The binder, an antibody Fv, covers a largely helical surface of a PBS lyase HEAT-like repeat protein from Crocosphaera watsonii. On this surface, nonpolar patches lie among lysines and acidic side chains. All structures and binding outcomes here come from computational prediction, not from experiment.

Target sequence: MIYLKQTLFTDDLEICKIIIDLLGNQKCETVRNQSSEILEDFLLSNNPISQEPKIKQKMAVAFGELGNQTAISCLKKLSHDSNKSVKLHAVSGLKKNEH

Starting design: VH: EVQLQQSGPELVKPGASVKISCKASGYTFTDYEMNWMKQSPEKSLEWIGEIDPYDGETTDNQKFKAKATLTVDKSSSTAYMQLKSLTSEDSAVYYCARVLLAYWGQGTSVTVSS VL: DIVLTQSPASLAVSLGQRATISCRASESLRRRSVNLLQWYQQKPGQPPKVLIYAASMLYSGVPARFSGSGSGTDFSLNIHPVEEDDIAMYFCQQFASRPWTFGGGTKLEIK

A model of the two together, with the target as the first chain:
């Protein structure tokens, strides 16, 4: 997990997308919880790449897959994003996780 | 249960075109890029390209740019690949796959015979 | 394009022994702290199945007798102990640079 976290803070958009998909598709509950925290830290960082619309879109999808408390909190924030695609993917992620 | 169901085998003549479908279920179709691969007996697997189903944006392997066209139909959750100007070199099994190439369709055999 | 060269092309191993498959990349697959190399198993008439991601991380549901190692340009897939069910083709594939590329494959047989 530490290696995925370190690599996520890259300046390469394409590598960042790969790492987000890896984090969002973890199966073990403990690793899924760690993945949500790593993605939250990245989203809330001052790193310009974390604010790119395609990166936020990927994170919204990943949070929708992870679906824990941290992920839902992040999806709520992303559902108010100024970018239409980010907003719509975040709303889709929230709907996926309704009970 | 992610499923990618591809269209059936194609037997076609040289110079023709074929359109292969890949119907997705078990996930939100617009969430992940759809990838296409070619596998022939004489060659390893080759990545053809990918398409983002949300906006239709593609990233193509330059080798296949003139050969293959990738499209999607969001309403049917179906990705398509059209292969044109077919030759015997295009005879292969074609696969669709999503997210980190971890979920694959069953494959579509294309046979180009004169 | 990053070329992946697998060796051997064919391998025969006794049940219970170790099989080792090599993949060499024409450029480093390391991106910061990860090596973006995957391993696949393909049985006849079936699509490839992911075994290993990020060079050494076991995909969910894959038996622990599969393991991956290596870094940079040199990678290995190990199968120990080899079982009858392991008769298949094995491929490496990289996510370090588009276009995504695959190794030529290694056929594993039981001797």
């Amino acid at each position: 997990m530490i290696y995925l976290k370190q690599t996520l803070f890259t300046d390469d958009l394409e590598i960042c997308k790969i790492i987000i998909d890896l984090l969002g598709n973890q199966k073990c509950e403990t690793v899924r919880n760690q993945s949500s925290e790593i993605l939250e830290d990245f989203l809330l960082s001052n790193n310009p790449i974390s604010q790119e619309p395609k990166i936020k879109q990927k994170m919204a999808v990943a949070f929708g897959e992870l679906g824990n408390q941290t992920a839902i909190s992040c999806l709520k924030k992303l559902s108010h994003d100024s970018n239409k695609s980010v907003k719509l993917h975040a709303v889709s992620g929230l709907k996926k996780n309704e009970h | 249960e992610v499923q990618l169901q591809q269209s059936g085998p194609e037997l076609v003549k040289p110079g023709a075109s074929v359109k292969i479908s890949c119907k997705a279920s078990g996930y939100t179709f617009t969430d992940y890029e759809m990838n296409w691969m070619k596998q022939s007996p004489e060659k390893s697997l080759e990545w053809i390209g990918e398409i983002d189903p949300y906006d239709g944006e593609t990233t193509d392997n330059q080798k296949f740019k003139a050969k293959a066209t990738l499209t999607v139909d969001k309403s049917s959750s179906t990705a398509y690949m059209q292969l044109k100007s077919l030759t015997s070199e295009d005879s292969a099994v074609y696969y669709c796959a999503r997210v980190l190439l971890a979920y694959w369709g069953q494959g579509t055999s294309v046979t180009v015979s004169s | 394009d990053i070329v992946l060269t697998q060796s051997p092309a064919s391998l025969a191993v006794s049940l219970g022994q170790r099989a080792t498959i090599s993949c060499r990349a024409s450029e480093s697959l390391r991106r910061r702290s990860v090596n973006l190399l995957q391993w696949y198993q393909q049985k006849p008439g079936q699509p490839p199945k992911v075994l290993i991601y990020a060079a050494s991380m076991l995909y969910s549901g894959v038996p622990a007798r599969f393991s991956g190692s290596g870094s940079g340009t040199d990678f290995s897939l190990n199968i120990h102990p080899v079982e009858e069910d392991d008769i298949a083709m094995y491929f490496c594939q990289q996510f370090a640079s588009r276009p995504w590329t695959f190794g030529g494959g290694t056929k594993l047989e039981i001797k």

Residues are numbered sequentially along each chain, not by an antibody scheme. Binder residues are marked VH or VL, and all others belong to the target. Each variant is built on the baseline, the best design so far, and compared with it.

## Variant 1

The first pair of mutations is VH L100F + VL R31Q. VH Leu100, in CDR-H3, packs against Ile18, Asp21 and Leu22. VL Arg31, in CDR-L1, lies against Ile15 and forms a backbone hydrogen bond with Thr7.

Modeling suggests a large loss of affinity, and no reliable binding pose emerges. The phenyl ring may crowd the leucine's site, or glutamine may cover Ile15 poorly.

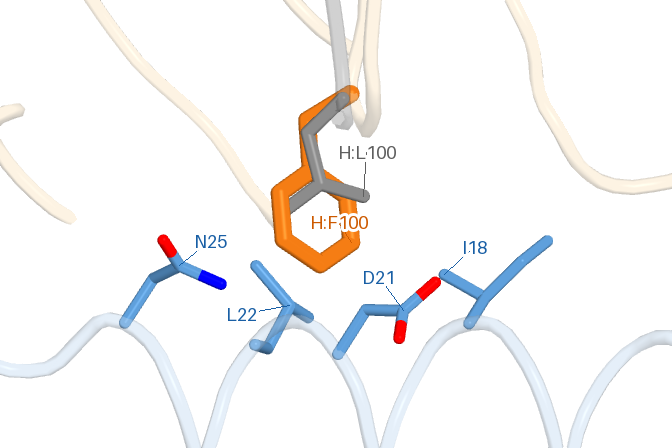
VH L100F is shown near Ile18, Asp21 and Leu22, with the old side chain gray, the new one orange and target residues blue. Dashes in these pictures mark polar contacts in a single prediction; some don't hold up in repeat predictions, and the text doesn't count them.

## Variant 2

VH Y54K + VH V99E introduces two charges. VH Tyr54, in CDR-H2, rests on Ser85, Leu88 and His89, and VH Val99, in CDR-H3, on Asn25.

The model expects greatly diminished binding and cannot place the Fv with confidence. Lysine gives up a flat packing surface, while glutamate may be repelled by nearby Asp21.

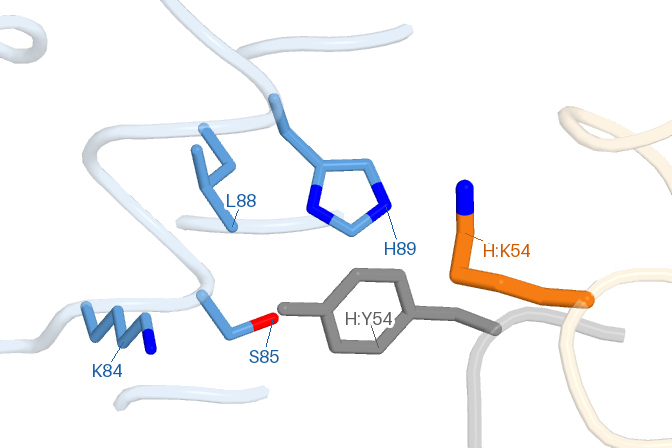
VH Y54K is shown with Ser85, Leu88 and His89.

## Variant 3

In VH E33R + VL R32G, VH Glu33 of CDR-H1 starts out salt-bridged to Lys58, though close to the like charge of Asp21. VL Arg32 lies against Thr7 and Thr10.

The variant is predicted to be far less potent, and its placement is uncertain. Reversing the charge beside Lys58 is a plausible cause, although glycine could also loosen CDR-L1.

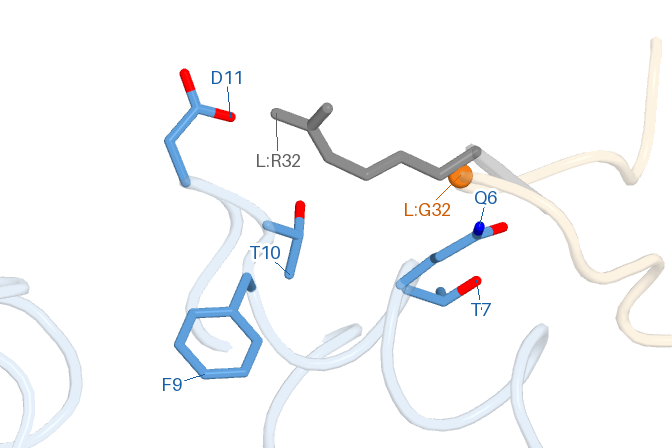
VL R32G is shown near Thr7 and Thr10, with the variant superimposed on the baseline pose.

## Variant 4

VH E33Q + VH L100R alters the partner of Lys58 and the leucine that covers Ile18 and Leu22.

Predicted engagement falls sharply, and the Fv adopts a different pose. VH Gln33 grazes His80 and Ser82, while VH Arg100 meets Asn46 and hydrogen-bonds to Gln51. Losing a salt bridge and putting charge on a nonpolar patch probably make the original site unfavorable.

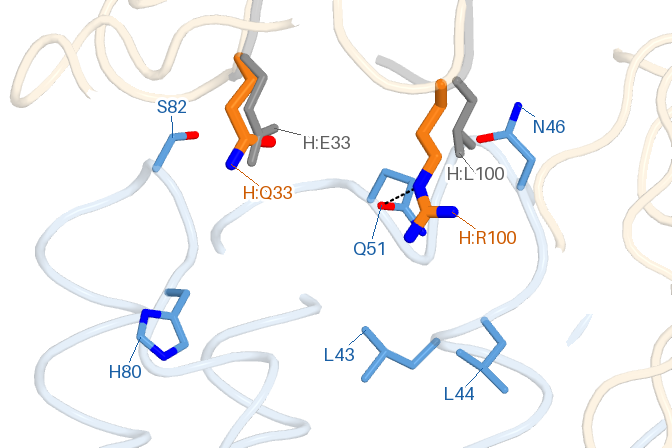
VH L100R + VH E33Q is shown near Asn46, Gln51, His80 and Ser82, with the old binder superimposed on the new pose.

## Variant 5

VH E57D + VL R31S shortens two side chains. VH Glu57, in CDR-H2, pairs with Lys54, and VL Arg31 touches Thr7 and Ile15.

The computed result is a regression from the baseline. VH Asp57 has no lasting target contact, and VL Ser31 keeps the backbone bond to Thr7 but leaves Ile15. Elsewhere, VL Ser33 gains a hydrogen bond to the Tyr3 backbone, while VH bonds to His89 and Asn25 disappear. Reach appears to matter at one or both positions.

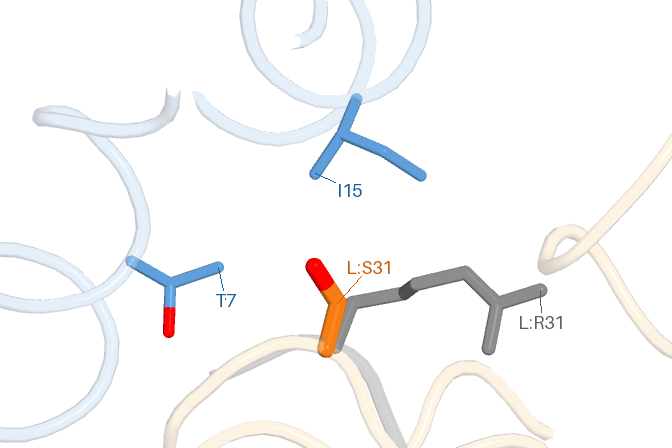
VL R31S is shown with Thr7 and Ile15.

## Variant 6

VL R31E + VL S60N changes the arginine beside Ile15 again, along with a CDR-L2 serine that rests on Lys27.

Modeling indicates much lower affinity, with no dependable pose. An acid at VL position 31 may be unwelcome near the target's Asp11 and Glu14, but the asparagine could contribute too.

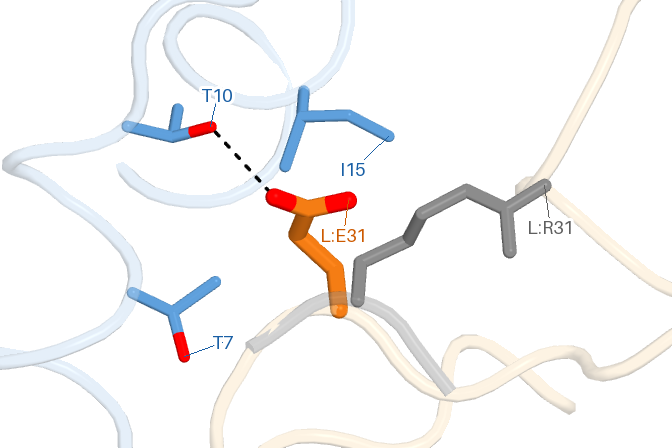
VL R31E is shown with Thr7, Thr10 and Ile15.

## Variant 7

VH V99N + VH A102F lies within CDR-H3. VH Val99 touches Asn25, whereas VH Ala102 makes no persistent contact.

Binding is expected to be essentially unaltered. VH Asn99 hydrogen-bonds to Asp21, VH Phe102 packs against Leu22 and Asn25, and VH Arg98 gains a bond to Asn25. However, VH Leu100 leaves Ile18, and the bonds from VH Thr30 to His89 and VH Tyr32 to Asn25 are lost. Gains and losses seem to cancel.

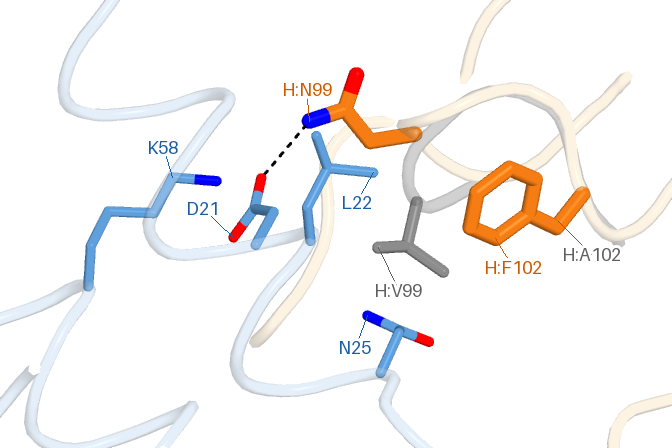
VH V99N + VH A102F is shown with Asp21, Leu22 and Asn25.

## Variant 8

VL S33R + VL L36Y enlarges two CDR-L1 residues. VL Ser33 nestles against Tyr3 and Gln6, hydrogen-bonding to Gln6 and, through backbone, to Thr7. VL Leu36 touches Ile15.

Predicted potency drops steeply, and the model settles on no clear pose. This closely fitted loop probably lacks room for one or both larger side chains.

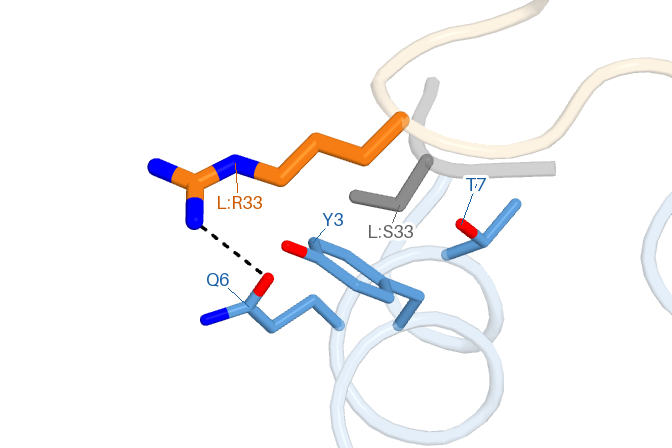
VL S33R is shown with Tyr3, Gln6 and Thr7.

## Variant 9

VH Y54F + VH V99G removes the hydroxyl from the ring on Ser85, Leu88 and His89, and the side chain that touches Asn25.

Predicted engagement improves, and this variant becomes the baseline. VH Phe54 stays on Ser85 and His89, VH Gly99 has no stable contact, and VL Phe95 and VL Trp100 no longer pack against Ile18. The contacts do not explain the gain, though glycine might let CDR-H3 settle with less strain.

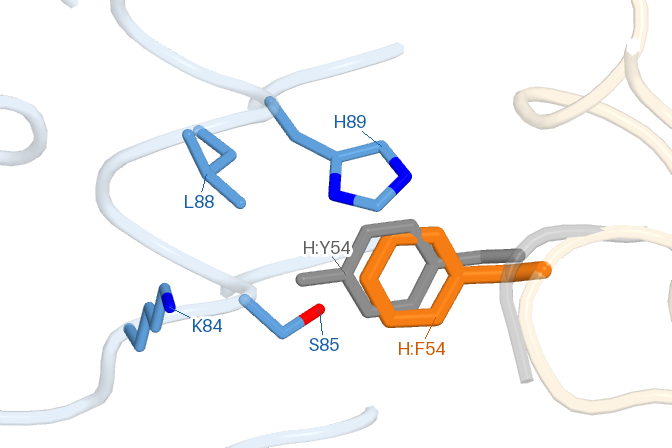
VH Y54F is shown with Ser85, Leu88 and His89.

## Variant 10

VH D52E + VH A102S lengthens a CDR-H2 acid that pairs with Lys54 and adds a hydroxyl at a position without steady target contact.

The model ranks this pair above the baseline, so both mutations are carried forward. VH Glu52 keeps the salt bridge, and VH Ser102 adds no contact. The longer acid may meet Lys54 more comfortably, but its effect cannot be separated from the serine's.

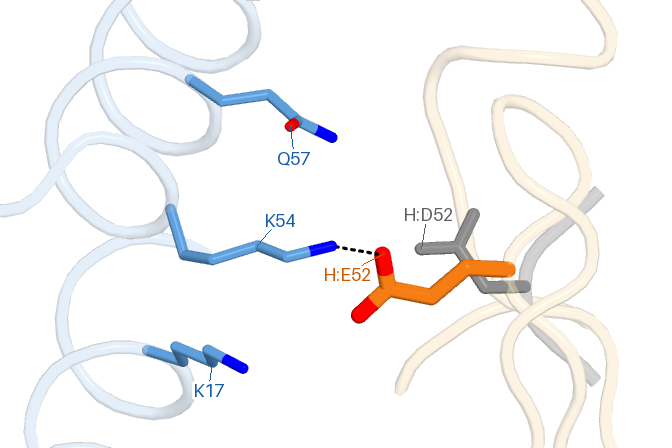
VH D52E is shown with Lys17, Lys54 and Gln57.

## Variant 11

Next comes VH Y32R + VL R98Y. VH Tyr32 packs against Val61 and Glu65 and hydrogen-bonds to the latter. VL Arg98, in CDR-L3, forms a salt bridge with Glu14.

Modeling suggests a loss of affinity. VH Arg32 keeps Val61 and bonds to Asn25 but does not pair with Glu65, while VL Tyr98 only brushes Glu14. Giving up polar contacts with both glutamates is the likely cost.

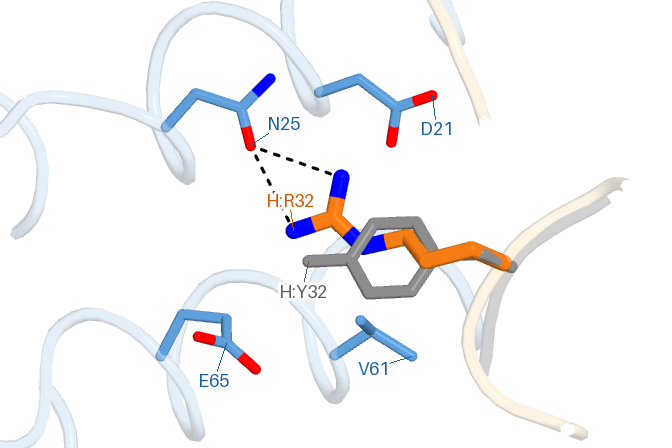
VH Y32R is shown with Asn25, Val61 and Glu65.

## Variant 12

VH T28G + VH T30S trims two CDR-H1 threonines. VH Thr28 lightly touches Ser92 and Lys96, and VH Thr30 makes a backbone hydrogen bond with His89.

The model expects diminished binding. VH Gly28 loses its light contacts, while VH Ser30 preserves the bond. So small a change explains little, but the threonines may help hold the loop's shape.

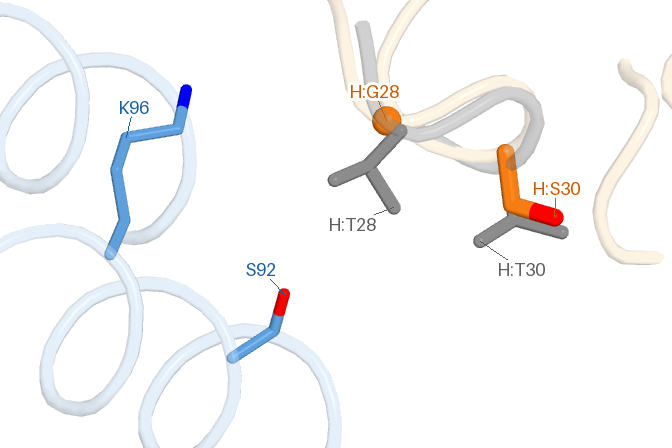
VH T30S + VH T28G is shown with Ser92 and Lys96.

## Variant 13

VH F54Y + VH G99V restores two starting residues. In the current baseline, VH Phe54 lies on Ser85, Leu88 and His89, and VH Gly99 grazes Asp21.

The variant is predicted to be much less potent. VH Tyr54 touches the same three residues, VH Val99 skims Asn25, and VL Arg32 loses a hydrogen bond to the Phe9 backbone. This agrees with variant 9, though the contacts hardly account for so large a drop.

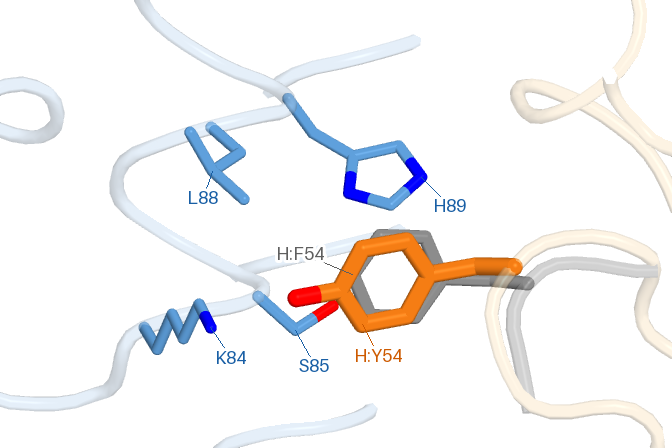
VH F54Y is shown with Ser85, Leu88 and His89.

## Variant 14

The mutations are VL R32S + VL F95L. VL Arg32 lies along Thr7, Phe9 and Thr10 and bonds to the Phe9 backbone. VL Phe95, in CDR-L3, has only marginal contact with Ile15 and Ile18.

Computed engagement rises, making this the new baseline. VL Ser32 touches only Thr7, VL Leu95 brushes Ile18, and VL Leu36 now packs against Ile18. Less bulk may let VL seat better on this nonpolar patch.

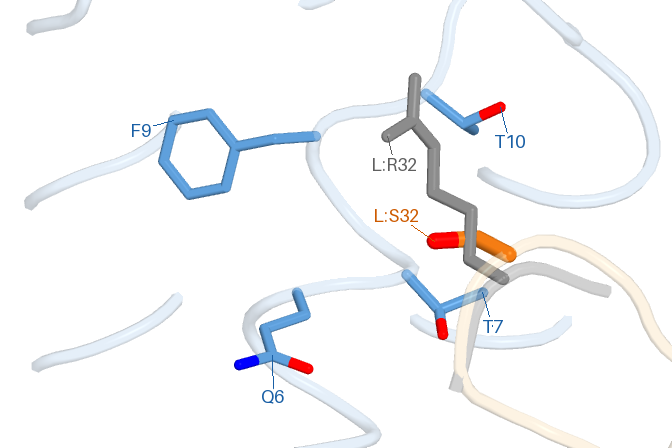
VL R32S is shown with Thr7, Phe9 and Thr10.

## Variant 15

VH F54Y + VL R30K returns the hydroxyl to the ring on Ser85, Leu88 and His89, and replaces a CDR-L1 arginine that has no regular target contact.

The prediction is about level with the baseline, which stays. The ring keeps its partners, VL Lys30 adds none, and VH Glu52 gains a hydrogen bond to Gln57. Since tyrosine appears tolerated, VH position 99 is the likelier source of the changes in variants 9 and 13, although neither isolates it.

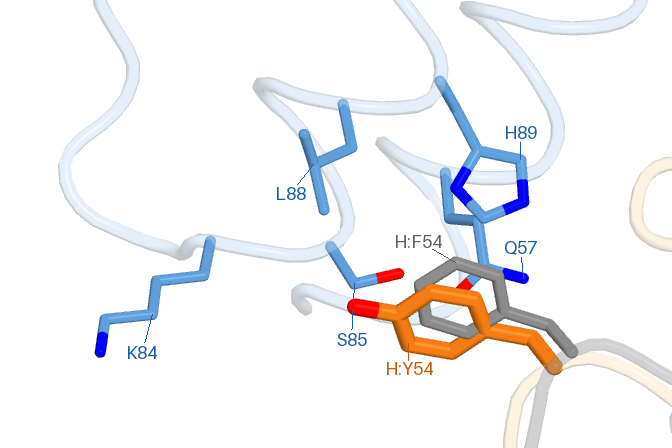
VH F54Y is shown with Gln57, Ser85, Leu88 and His89.

## Variant 16

VH Y103W + VL L95M changes two residues with faint contacts, VH Tyr103 with Lys27 and VL Leu95 with Ile18.

Modeled affinity is roughly retained, and the baseline stands. VH Trp103 has no consistent contact, and VL Met95 just reaches Ile18. Both positions seem peripheral enough to accept similar side chains.

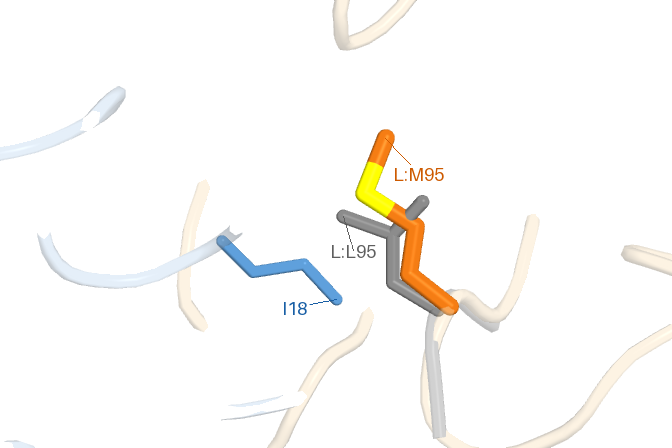
VL L95M is shown with Ile18.

## What the predictions favor

The best design is variant 14, carrying VH D52E + VH Y54F + VH V99G + VH A102S + VL R32S + VL F95L. Its interface is modeled with confidence, and it is predicted to bind far better than the starting design.

Final design: VH: EVQLQQSGPELVKPGASVKISCKASGYTFTDYEMNWMKQSPEKSLEWIGEIEPFDGETTDNQKFKAKATLTVDKSSSTAYMQLKSLTSEDSAVYYCARGLLSYWGQGTSVTVSS VL: DIVLTQSPASLAVSLGQRATISCRASESLRRSSVNLLQWYQQKPGQPPKVLIYAASMLYSGVPARFSGSGSGTDFSLNIHPVEEDDIAMYFCQQLASRPWTFGGGTKLEIK

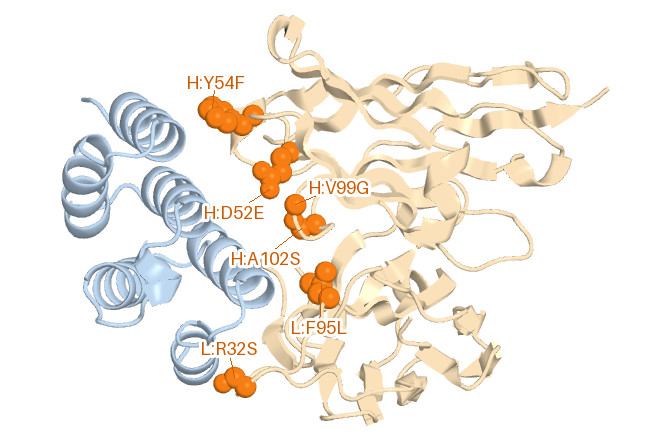
The final complex is shown with the target pale blue, the binder pale orange and side chains that differ from the start as orange spheres.

Because the mutations come in pairs, preferences at single positions remain inferences. The predictions favor acids facing the target's lysines: VH Glu33 for Lys58, and VH Glu52, Asp55 and Glu57 around Lys54. VL Arg98 supplies the opposite charge for Glu14.

The nonpolar patch is best served by VH Leu100 on Ile18 and Leu22, supported by VL Leu36 on Ile18, VL Tyr53 on Leu22 and the long side chain of VL Arg31 on Ile15. Aromatic rings suit two further sites: VH Tyr32 on Val61 and Glu65, and phenylalanine or tyrosine at VH position 54 on Ser85, Leu88 and His89. Compact VL Ser33 and Val34 fit the helix bearing Tyr3, Gln6 and Thr7.

The predictions also lean toward glycine at VH position 99 and less bulk at VL positions 32 and 95, where extra contacts need not help. They argue against breaking the salt bridges, introducing charge at VH positions 54, 99 or 100, replacing VL Arg31, trimming the CDR-H1 threonines, or crowding VL positions 33 and 36.